The target is a DUF2577 domain-containing protein from Bacillaceae.

Target sequence: MSRLEGNGASRFIQLMQQHGHNKDIDIIVGTITAAPPDIKLRLPGDNFDLDKDDVIVADKVAQELAEGDAVIVLIANNEQQYYIIDKAVTY

Starting antibody Fv: VH: QVQLKESGPDLVQPSQTLSLTCTVSGFSVTDLAVHWVRQPPGKGLEWVGTLKSYGATLYNSALKSRLSISRDTSKNQVFLKLSSLETEDTAMYYCTRGGEGESLVNVFGYWGQGTSVTVSS VL: DIQMTQTTSSLSASLGDRVTFSCRASQDIDKYLNWYQQKPDGTVKLLIFYASSLHSGVPSRFSGSGSGTDYSLTIANLEQEDFATYFCQQDSSRQLTFGSGTKLEIK

A model of the two together, with the target as the first chain:
Amino acid sequence: MSRLEGNGASRFIQLMQQHGHNKDIDIIVGTITAAPPDIKLRLPGDNFDLDKDDVIVADKVAQELAEGDAVIVLIANNEQQYYIIDKAVTY
Amino acid sequence: QVQLKESGPDLVQPSQTLSLTCTVSGFSVTDLAVHWVRQPPGKGLEWVGTLKSYGATLYNSALKSRLSISRDTSKNQVFLKLSSLETEDTAMYYCTRGGEGESLVNVFGYWGQGTSVTVSS
Amino acid sequence: DIQMTQTTSSLSASLGDRVTFSCRASQDIDKYLNWYQQKPDGTVKLLIFYASSLHSGVPSRFSGSGSGTDYSLTIANLEQEDFATYFCQQDSSRQLTFGSGTKLEIK
């Protein structure tokens, strides 16, 4: 890792450039199309659902999921895994 | 105007890793999906994998263990890496753009000209 | 995986003819069926999406139809530029698959 140079703002920017990218994880809102245990998840733009082999659900939210729920999804692209971490709402 | 152009080596050896680049213009890789499709000589088209606009990837199950698709959003480029090459990976490789709008992500609306890759000892 | 079958590998026709290409899916794909044209030089373009919707810039002599497992592409009044290979593709499942293609040759 290169030594950071300059004033505080410049050093912060350099640090973000060296460590601030994350190519392995993305975040999206998906829709539950079938409740657990045979969970199905629809991502935007797809004509098909991801199933239980593609998804991992946070334990605390698993019993609360119902068809039609919007959910926050973390995407671990290197592992092809989709983590449903909570329901999503917008105000 | 939408354009996609594939680039990379035309001859590689078995067991090596193929690295291809798709350079796009007329849209952002953060707005629309980019797919890789290949065609072995004298054969049909085979979907290789997809990079969605939000960064998620989906891979052909037969290739999944050897395949990595990524992007550089600042250069508007999508990359294909296929490791542990076999002679059966010889093909024309195309990148394509998905459709705009709901339910159209996996409609291959625009195609690059293709780049020929030969895997040979 | 959904298998896409184009049983006819080639068709022969004359300029001005009407031809129909067939594509069958191994299961119901709910009209998520697209058609592509590949010219002899390898260039590929989308013709039809969602079974029957014409892609922008495609001549109206091209049309698509079908539902369930059976789909067709029809070209009316064949022109010289239409002699190419035609592929169907489903986007109804996680594993995207193409048919093997049907080559249209001049009689």
């Amino acid at each position: 890792m290169s030594r950071l140079e300059g004033n505080g703002a410049s050093r912060f920017i350099q640090l973000m450039q060296q460590h601030g990218h994350n190519k392995d994880i993305d975040i999206i809102v998906g829709t539950i199309t079938a409740a657990p245990p045979d969970i199905k998840l629809r991502l935007p733009g797809d004509n098909f659902d991801l199933d239980k082999d593609d998804v991992i659900v946070a334990d605390k939210v698993a019993q609360e999921l119902a068809e039609g729920d919007a959910v926050i999804v973390l995407i671990a692209n290197n592992e092809q895994q989709y983590y449903i971490i909570d329901k999503a709402v917008t105000y | 105007q939408v354009q996609l152009k594939e680039s990379g080596p035309d001859l590689v050896q078995p067991s090596q890793t193929l690295s291809l680049t798709c350079t796009v213009s007329g849209f952002s890789v953060t707005d629309l999906a980019v797919h890789w499709v290949r065609q072995p000589p004298g054969k049909g088209l085979e979907w290789v994998g997809t990079l969605k606009s939000y960064g998620a990837t989906l891979y052909n199950s037969a290739l999944k263990s050897r395949l990595s698709i990524s992007r550089d959003t600042s250069k508007n480029q999508v990359f294909l890496k296929l490791s542990s090459l076999e002679t059966e990976d010889t093909a024309m490789y195309y990148c394509t753009r998905g459709g705009e709008g709901e339910s159209l992500v996996n409609v291959f609306g625009y195609w690059g000209q293709g780049t020929s890759v030969t895997v040979s000892s | 995986d959904i298998q896409m079958t184009q049983t006819t590998s080639s068709l022969s026709a004359s300029l001005g003819d009407r031809v129909t290409f067939s594509c069958r899916a191994s299961q119901d794909i709910d009209k998520y069926l697209n058609w592509y044209q590949q010219k002899p030089d390898g260039t590929v373009k989308l013709l039809i999406f969602y079974a029957s919707s014409l892609h922008s810039g495609v001549p109206s002599r091209f049309s698509g139809s079908g539902s369930g497992t059976d789909y067709s592409l029809t070209i009316a009044n064949l022109e010289q530029e239409d002699f190419a290979t035609y592929f169907c593709q489903q986007d109804s499942s996680r594993q995207l698959t193409f048919g093997s293609g049907t080559k249209l040759e001049i009689k």

All structures and outcomes here were predicted by a model, not measured in an experiment.

The first variant paired Y59W in the heavy chain (HC) with R94H in the light chain (LC), each chain numbered sequentially. By the model, it was less likely to bind than the starting design. HC Tyr59 in CDR-H2 had rested on the target's Gln80, while LC Arg94 in CDR-L3 had packed against target Phe48 and formed a salt bridge with Asp54. No reliable pose emerged, but a shorter, mostly neutral histidine would probably lose that bridge.

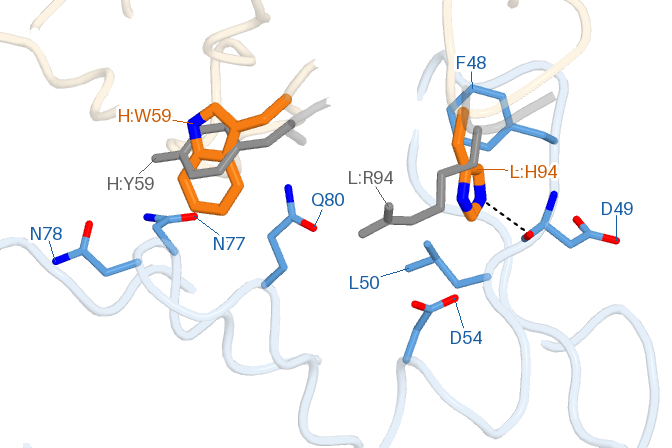
HC Y59W and LC R94H near target Phe48, Asp54 and Gln80, with old side chains gray, new ones orange and target residues blue. In every panel, a dashed line is a polar contact in that particular model; some don't hold up in repeat predictions, and the text doesn't count them.

Combining HC Y54L with LC R94V made binding far less likely in the prediction. HC Tyr54 in CDR-H2 had covered a hydrophobic target patch of Ile28, Leu43 and Ile75. The new pose was uncertain, though leucine offers less surface for that patch and valine cannot form a salt bridge.

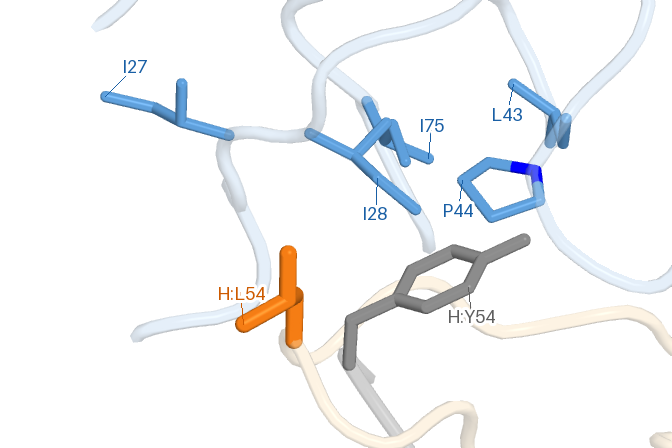
HC Y54L beside target Ile28, Leu43 and Ile75.

Next came HC Y54D and G55P, which the model rated far less likely to bind and could not place confidently. Aspartate would bring a charge to the hydrophobic patch. Proline may also have strained the loop where glycine had grazed target Asp26 and Asn77.

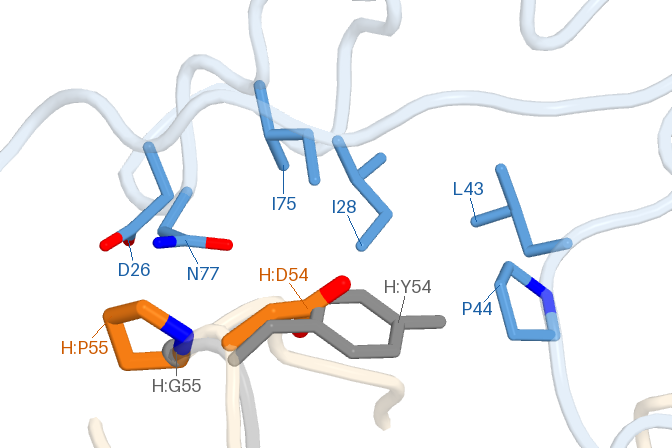
HC Y54D and G55P laid onto the earlier pose, near target Asp26, Ile28, Ile75 and Asn77.

With HC N106H and LC S93G, the model judged binding more likely, and this variant replaced the starting design as the parent sequence. HC His106 in CDR-H3 hydrogen-bonded to target Asp46, as asparagine had, and LC Gly93 brushed target Phe48, as serine had. HC Ser103 lost a backbone hydrogen bond to target Asn47, so the contacts did not explain the gain.

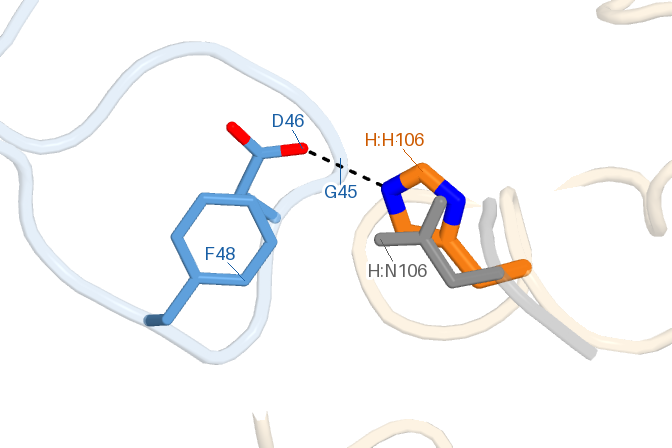
HC N106H beside target Gly45, Asp46 and Phe48.

HC K52T with LC D91Y was predicted to be far less likely to bind than this parent sequence. HC Lys52 in CDR-H2 had formed a salt bridge with target Asp46, and LC Asp91 in CDR-L3 had made backbone and side-chain hydrogen bonds to target Asn47. With no dependable pose, the lost positive charge and the bulky tyrosine both remained suspects.

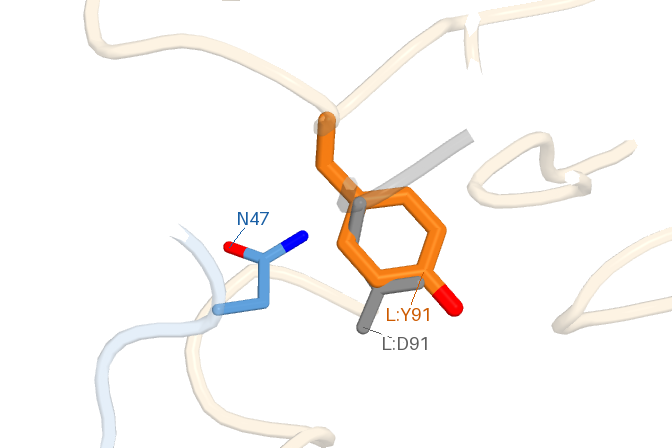
LC D91Y beside target Asn47.

Introducing HC S103R and LC D91E lowered the modelled likelihood of binding. LC Glu91 kept both bonds to target Asn47, but HC Arg103 found no stable partner where serine had skimmed target Gly45 and Asn47. Elsewhere, HC Thr57 lost its backbone hydrogen bond to target Gln80, perhaps because the longer side chains shifted the fit.

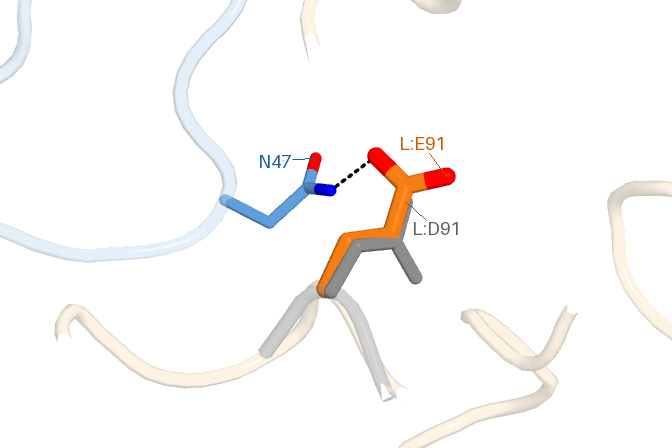
LC D91E beside target Asn47.

The LC mutations D91N and S92L gave a variant more likely to bind, by the model, and both joined the parent sequence. LC Asn91 retained only the backbone hydrogen bond to target Asn47, while LC Leu92, like serine, made glancing contact with target Asn47 and Phe48. Removing a negative charge near an acidic target loop may have helped, but these contacts offered no clear reason.

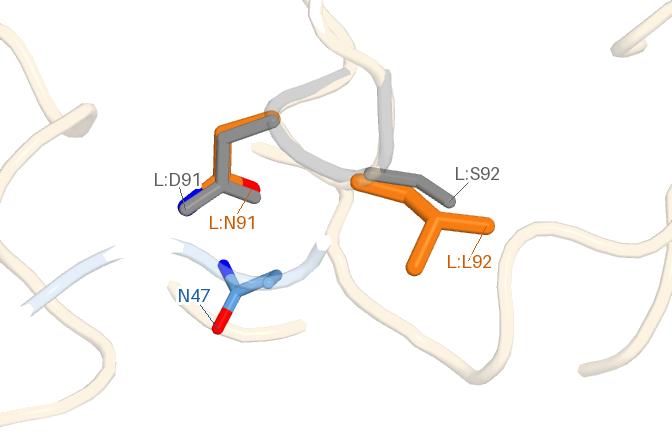
LC D91N and S92L beside target Asn47.

For HC Y54M with H106K, the model found binding far less likely and settled on no clear pose. By now, HC Tyr54 also packed against target Pro44 and hydrogen-bonded to its backbone. Methionine has neither the ring nor the hydroxyl, a plausible cause. Lysine might seem suited to target Asp46, the partner of HC His106, but its effect could not be separated.

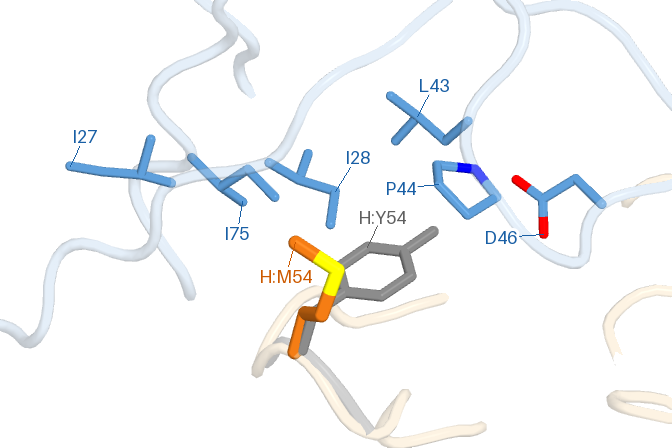
HC Y54M laid onto the earlier pose, near target Ile28, Leu43, Pro44 and Ile75.

A variant carrying HC Y59H and V105R was far less likely to bind, according to the model. HC His59 grazed target Gln80, as tyrosine had in the parent sequence, and HC Arg105 in CDR-H3 lay against target Gly45, as valine had. HC Thr57 lost its side-chain hydrogen bond to target Gln80, though that hardly explained so large a drop.

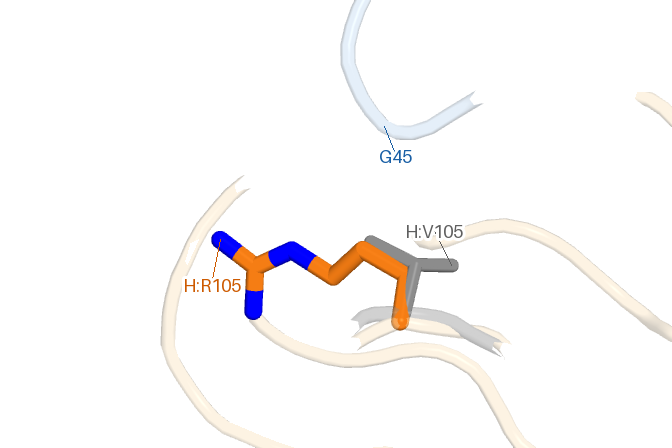
HC V105R beside target Gly45.

HC H106V and LC R94D sharply reduced the predicted chance of binding and left the pose unresolved. Valine cannot reproduce histidine's hydrogen bond to target Asp46. Aspartate at LC position 94 would probably repel target Asp54, which arginine had attracted.

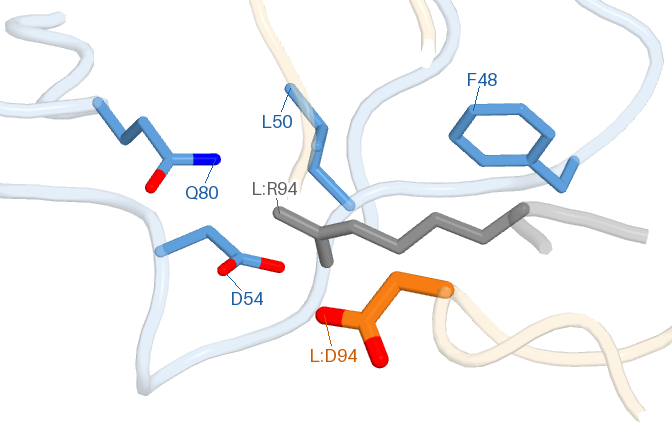
LC R94D near target Phe48, Leu50 and Asp54.

When HC K52Y was paired with L58V, binding became far less likely by the model, with no trustworthy pose. Tyrosine lacks the charge that lysine had offered target Asp46. Valine may have been too short to reach target Phe48, on which HC Leu58 had rested.

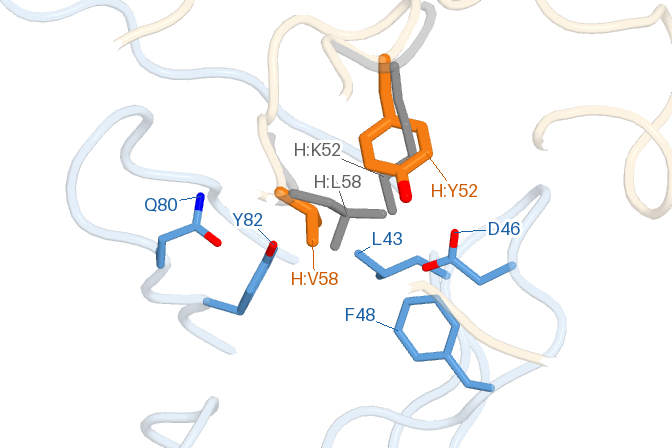
HC K52Y and L58V laid onto the earlier pose, near target Asp46 and Phe48.

In CDR-H1, HC L32Q and A33F raised the predicted likelihood of binding, and both entered the parent sequence. Neither original residue had made steady contact with the target, nor did the glutamine. HC Phe33 just reached target Pro44 and Asp46. Its ring may have filled space at the interface, although neither mutation was tested alone.

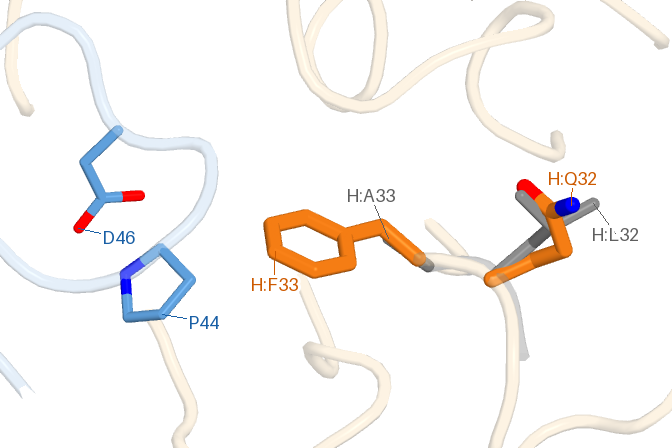
HC L32Q and A33F with target Pro44 and Asp46.

The model rated HC A56S with the reversion H106N less likely to bind than the updated parent sequence. HC Ser56 kept alanine's contact with target Ile75 and added Tyr82, while HC Glu102 gained packing against target Pro44. However, HC Asn106 only brushed target Gly45, and losing the hydrogen bond to target Asp46 may have outweighed those additions.

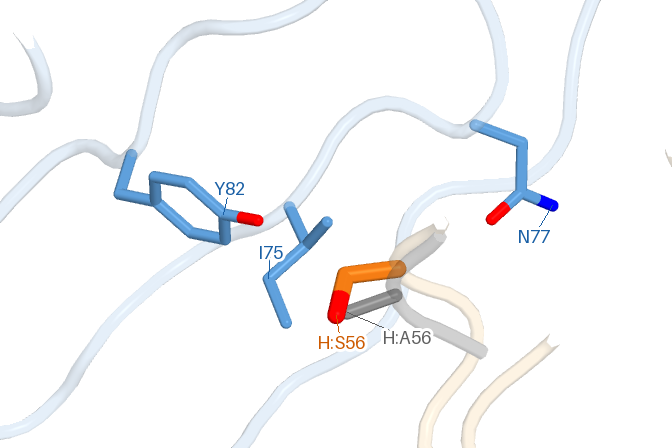
HC A56S near target Ile75, Asn77 and Tyr82.

HC Y54F plus LC G93T came out far less likely to bind in the model. HC Phe54 still sat on target Ile28 and Ile75, but lost Leu43, Pro44 and the bond to the Pro44 backbone. This suggested that the tyrosine hydroxyl anchored the ring. LC Thr93 touched target Phe48 as lightly as glycine had, though it could have altered the loop's shape.

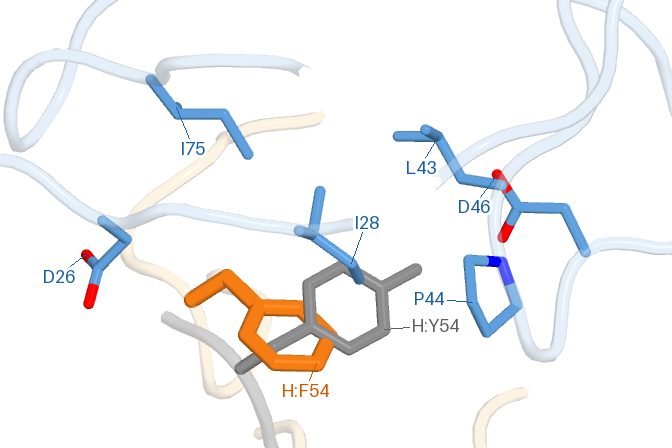
HC Y54F near target Ile28, Leu43, Pro44 and Ile75.

With HC T57F and LC G93S, binding was predicted to be less likely. HC Phe57 in CDR-H2 kept the backbone hydrogen bond to target Gln80 but traded threonine's side-chain bond for packing against target Asn77. LC Ser93 still only grazed target Phe48, and HC Glu102 picked up target Pro44. The extra packing apparently did not make up for the lost bond or the lost glycine.

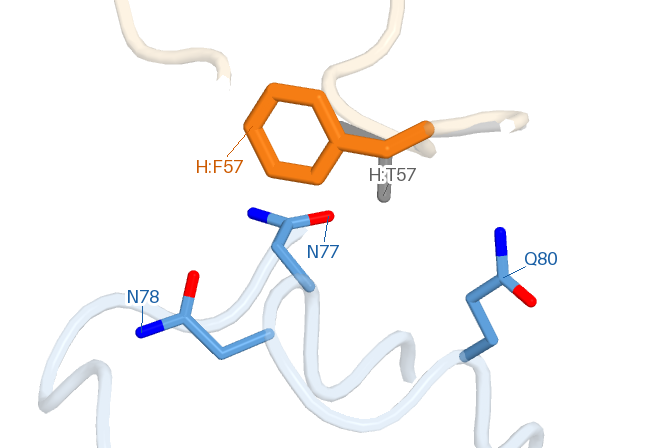
HC T57F near target Asn77, Asn78 and Gln80.

LC G93L and R94V left the antibody far less likely to bind, by the model, and without a convincing pose. Valine removed the charge facing target Asp54 and would offer Phe48 less surface than arginine had. Leucine in place of glycine may also have crowded the loop.

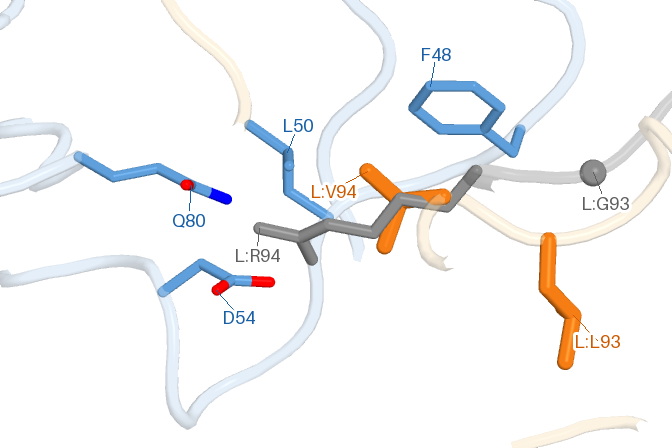
LC G93L and R94V near target Phe48, Leu50 and Asp54.

The best design overall carried HC L32Q, A33F and N106H with LC D91N, S92L and S93G. The model was confident in its interface and rated it far more likely to bind than the starting design.

Final sequence: VH: QVQLKESGPDLVQPSQTLSLTCTVSGFSVTDQFVHWVRQPPGKGLEWVGTLKSYGATLYNSALKSRLSISRDTSKNQVFLKLSSLETEDTAMYYCTRGGEGESLVHVFGYWGQGTSVTVSS VL: DIQMTQTTSSLSASLGDRVTFSCRASQDIDKYLNWYQQKPDGTVKLLIFYASSLHSGVPSRFSGSGSGTDYSLTIANLEQEDFATYFCQQNLGRQLTFGSGTKLEIK

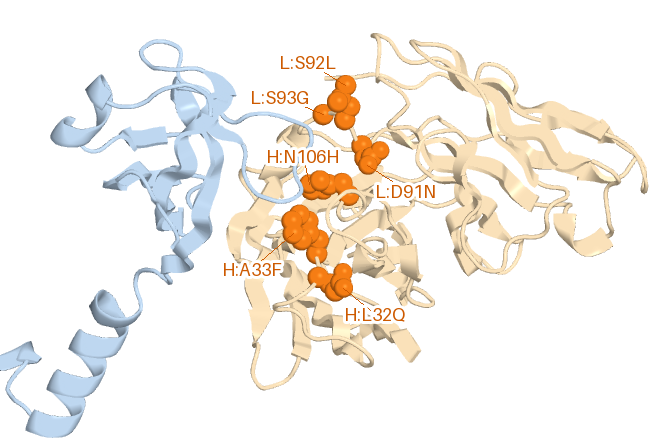
The final complex, with the target pale blue, the antibody pale orange and side chains that differ from the start as orange spheres.

For this target, the predictions favored a binder that gripped the loop from Leu43 to Phe48 and covered the neighboring Ile28 and Ile75. Tyrosine at HC position 54 served both purposes, with a ring for the hydrophobic patch and a hydroxyl for the target's Pro44 backbone. Two positive charges met the target's acids, HC Lys52 at Asp46 and LC Arg94 at Asp54, with HC His106 adding a hydrogen bond to Asp46.

Around that core, the model preferred a small polar HC Thr57 for target Gln80, hydrophobic HC Leu58 and Val105 for target Phe48 and Gly45, and LC Tyr32 and a neutral LC Asn91 at target Asn47. An aromatic HC Phe33 and a flexible LC Gly93 also belonged to favored variants. Because mutations came in pairs, these individual roles remain inferences. The clearest thing to avoid was replacing HC Lys52, HC Tyr54 or LC Arg94, since every variant that did so was predicted to be less likely to bind, usually by a wide margin.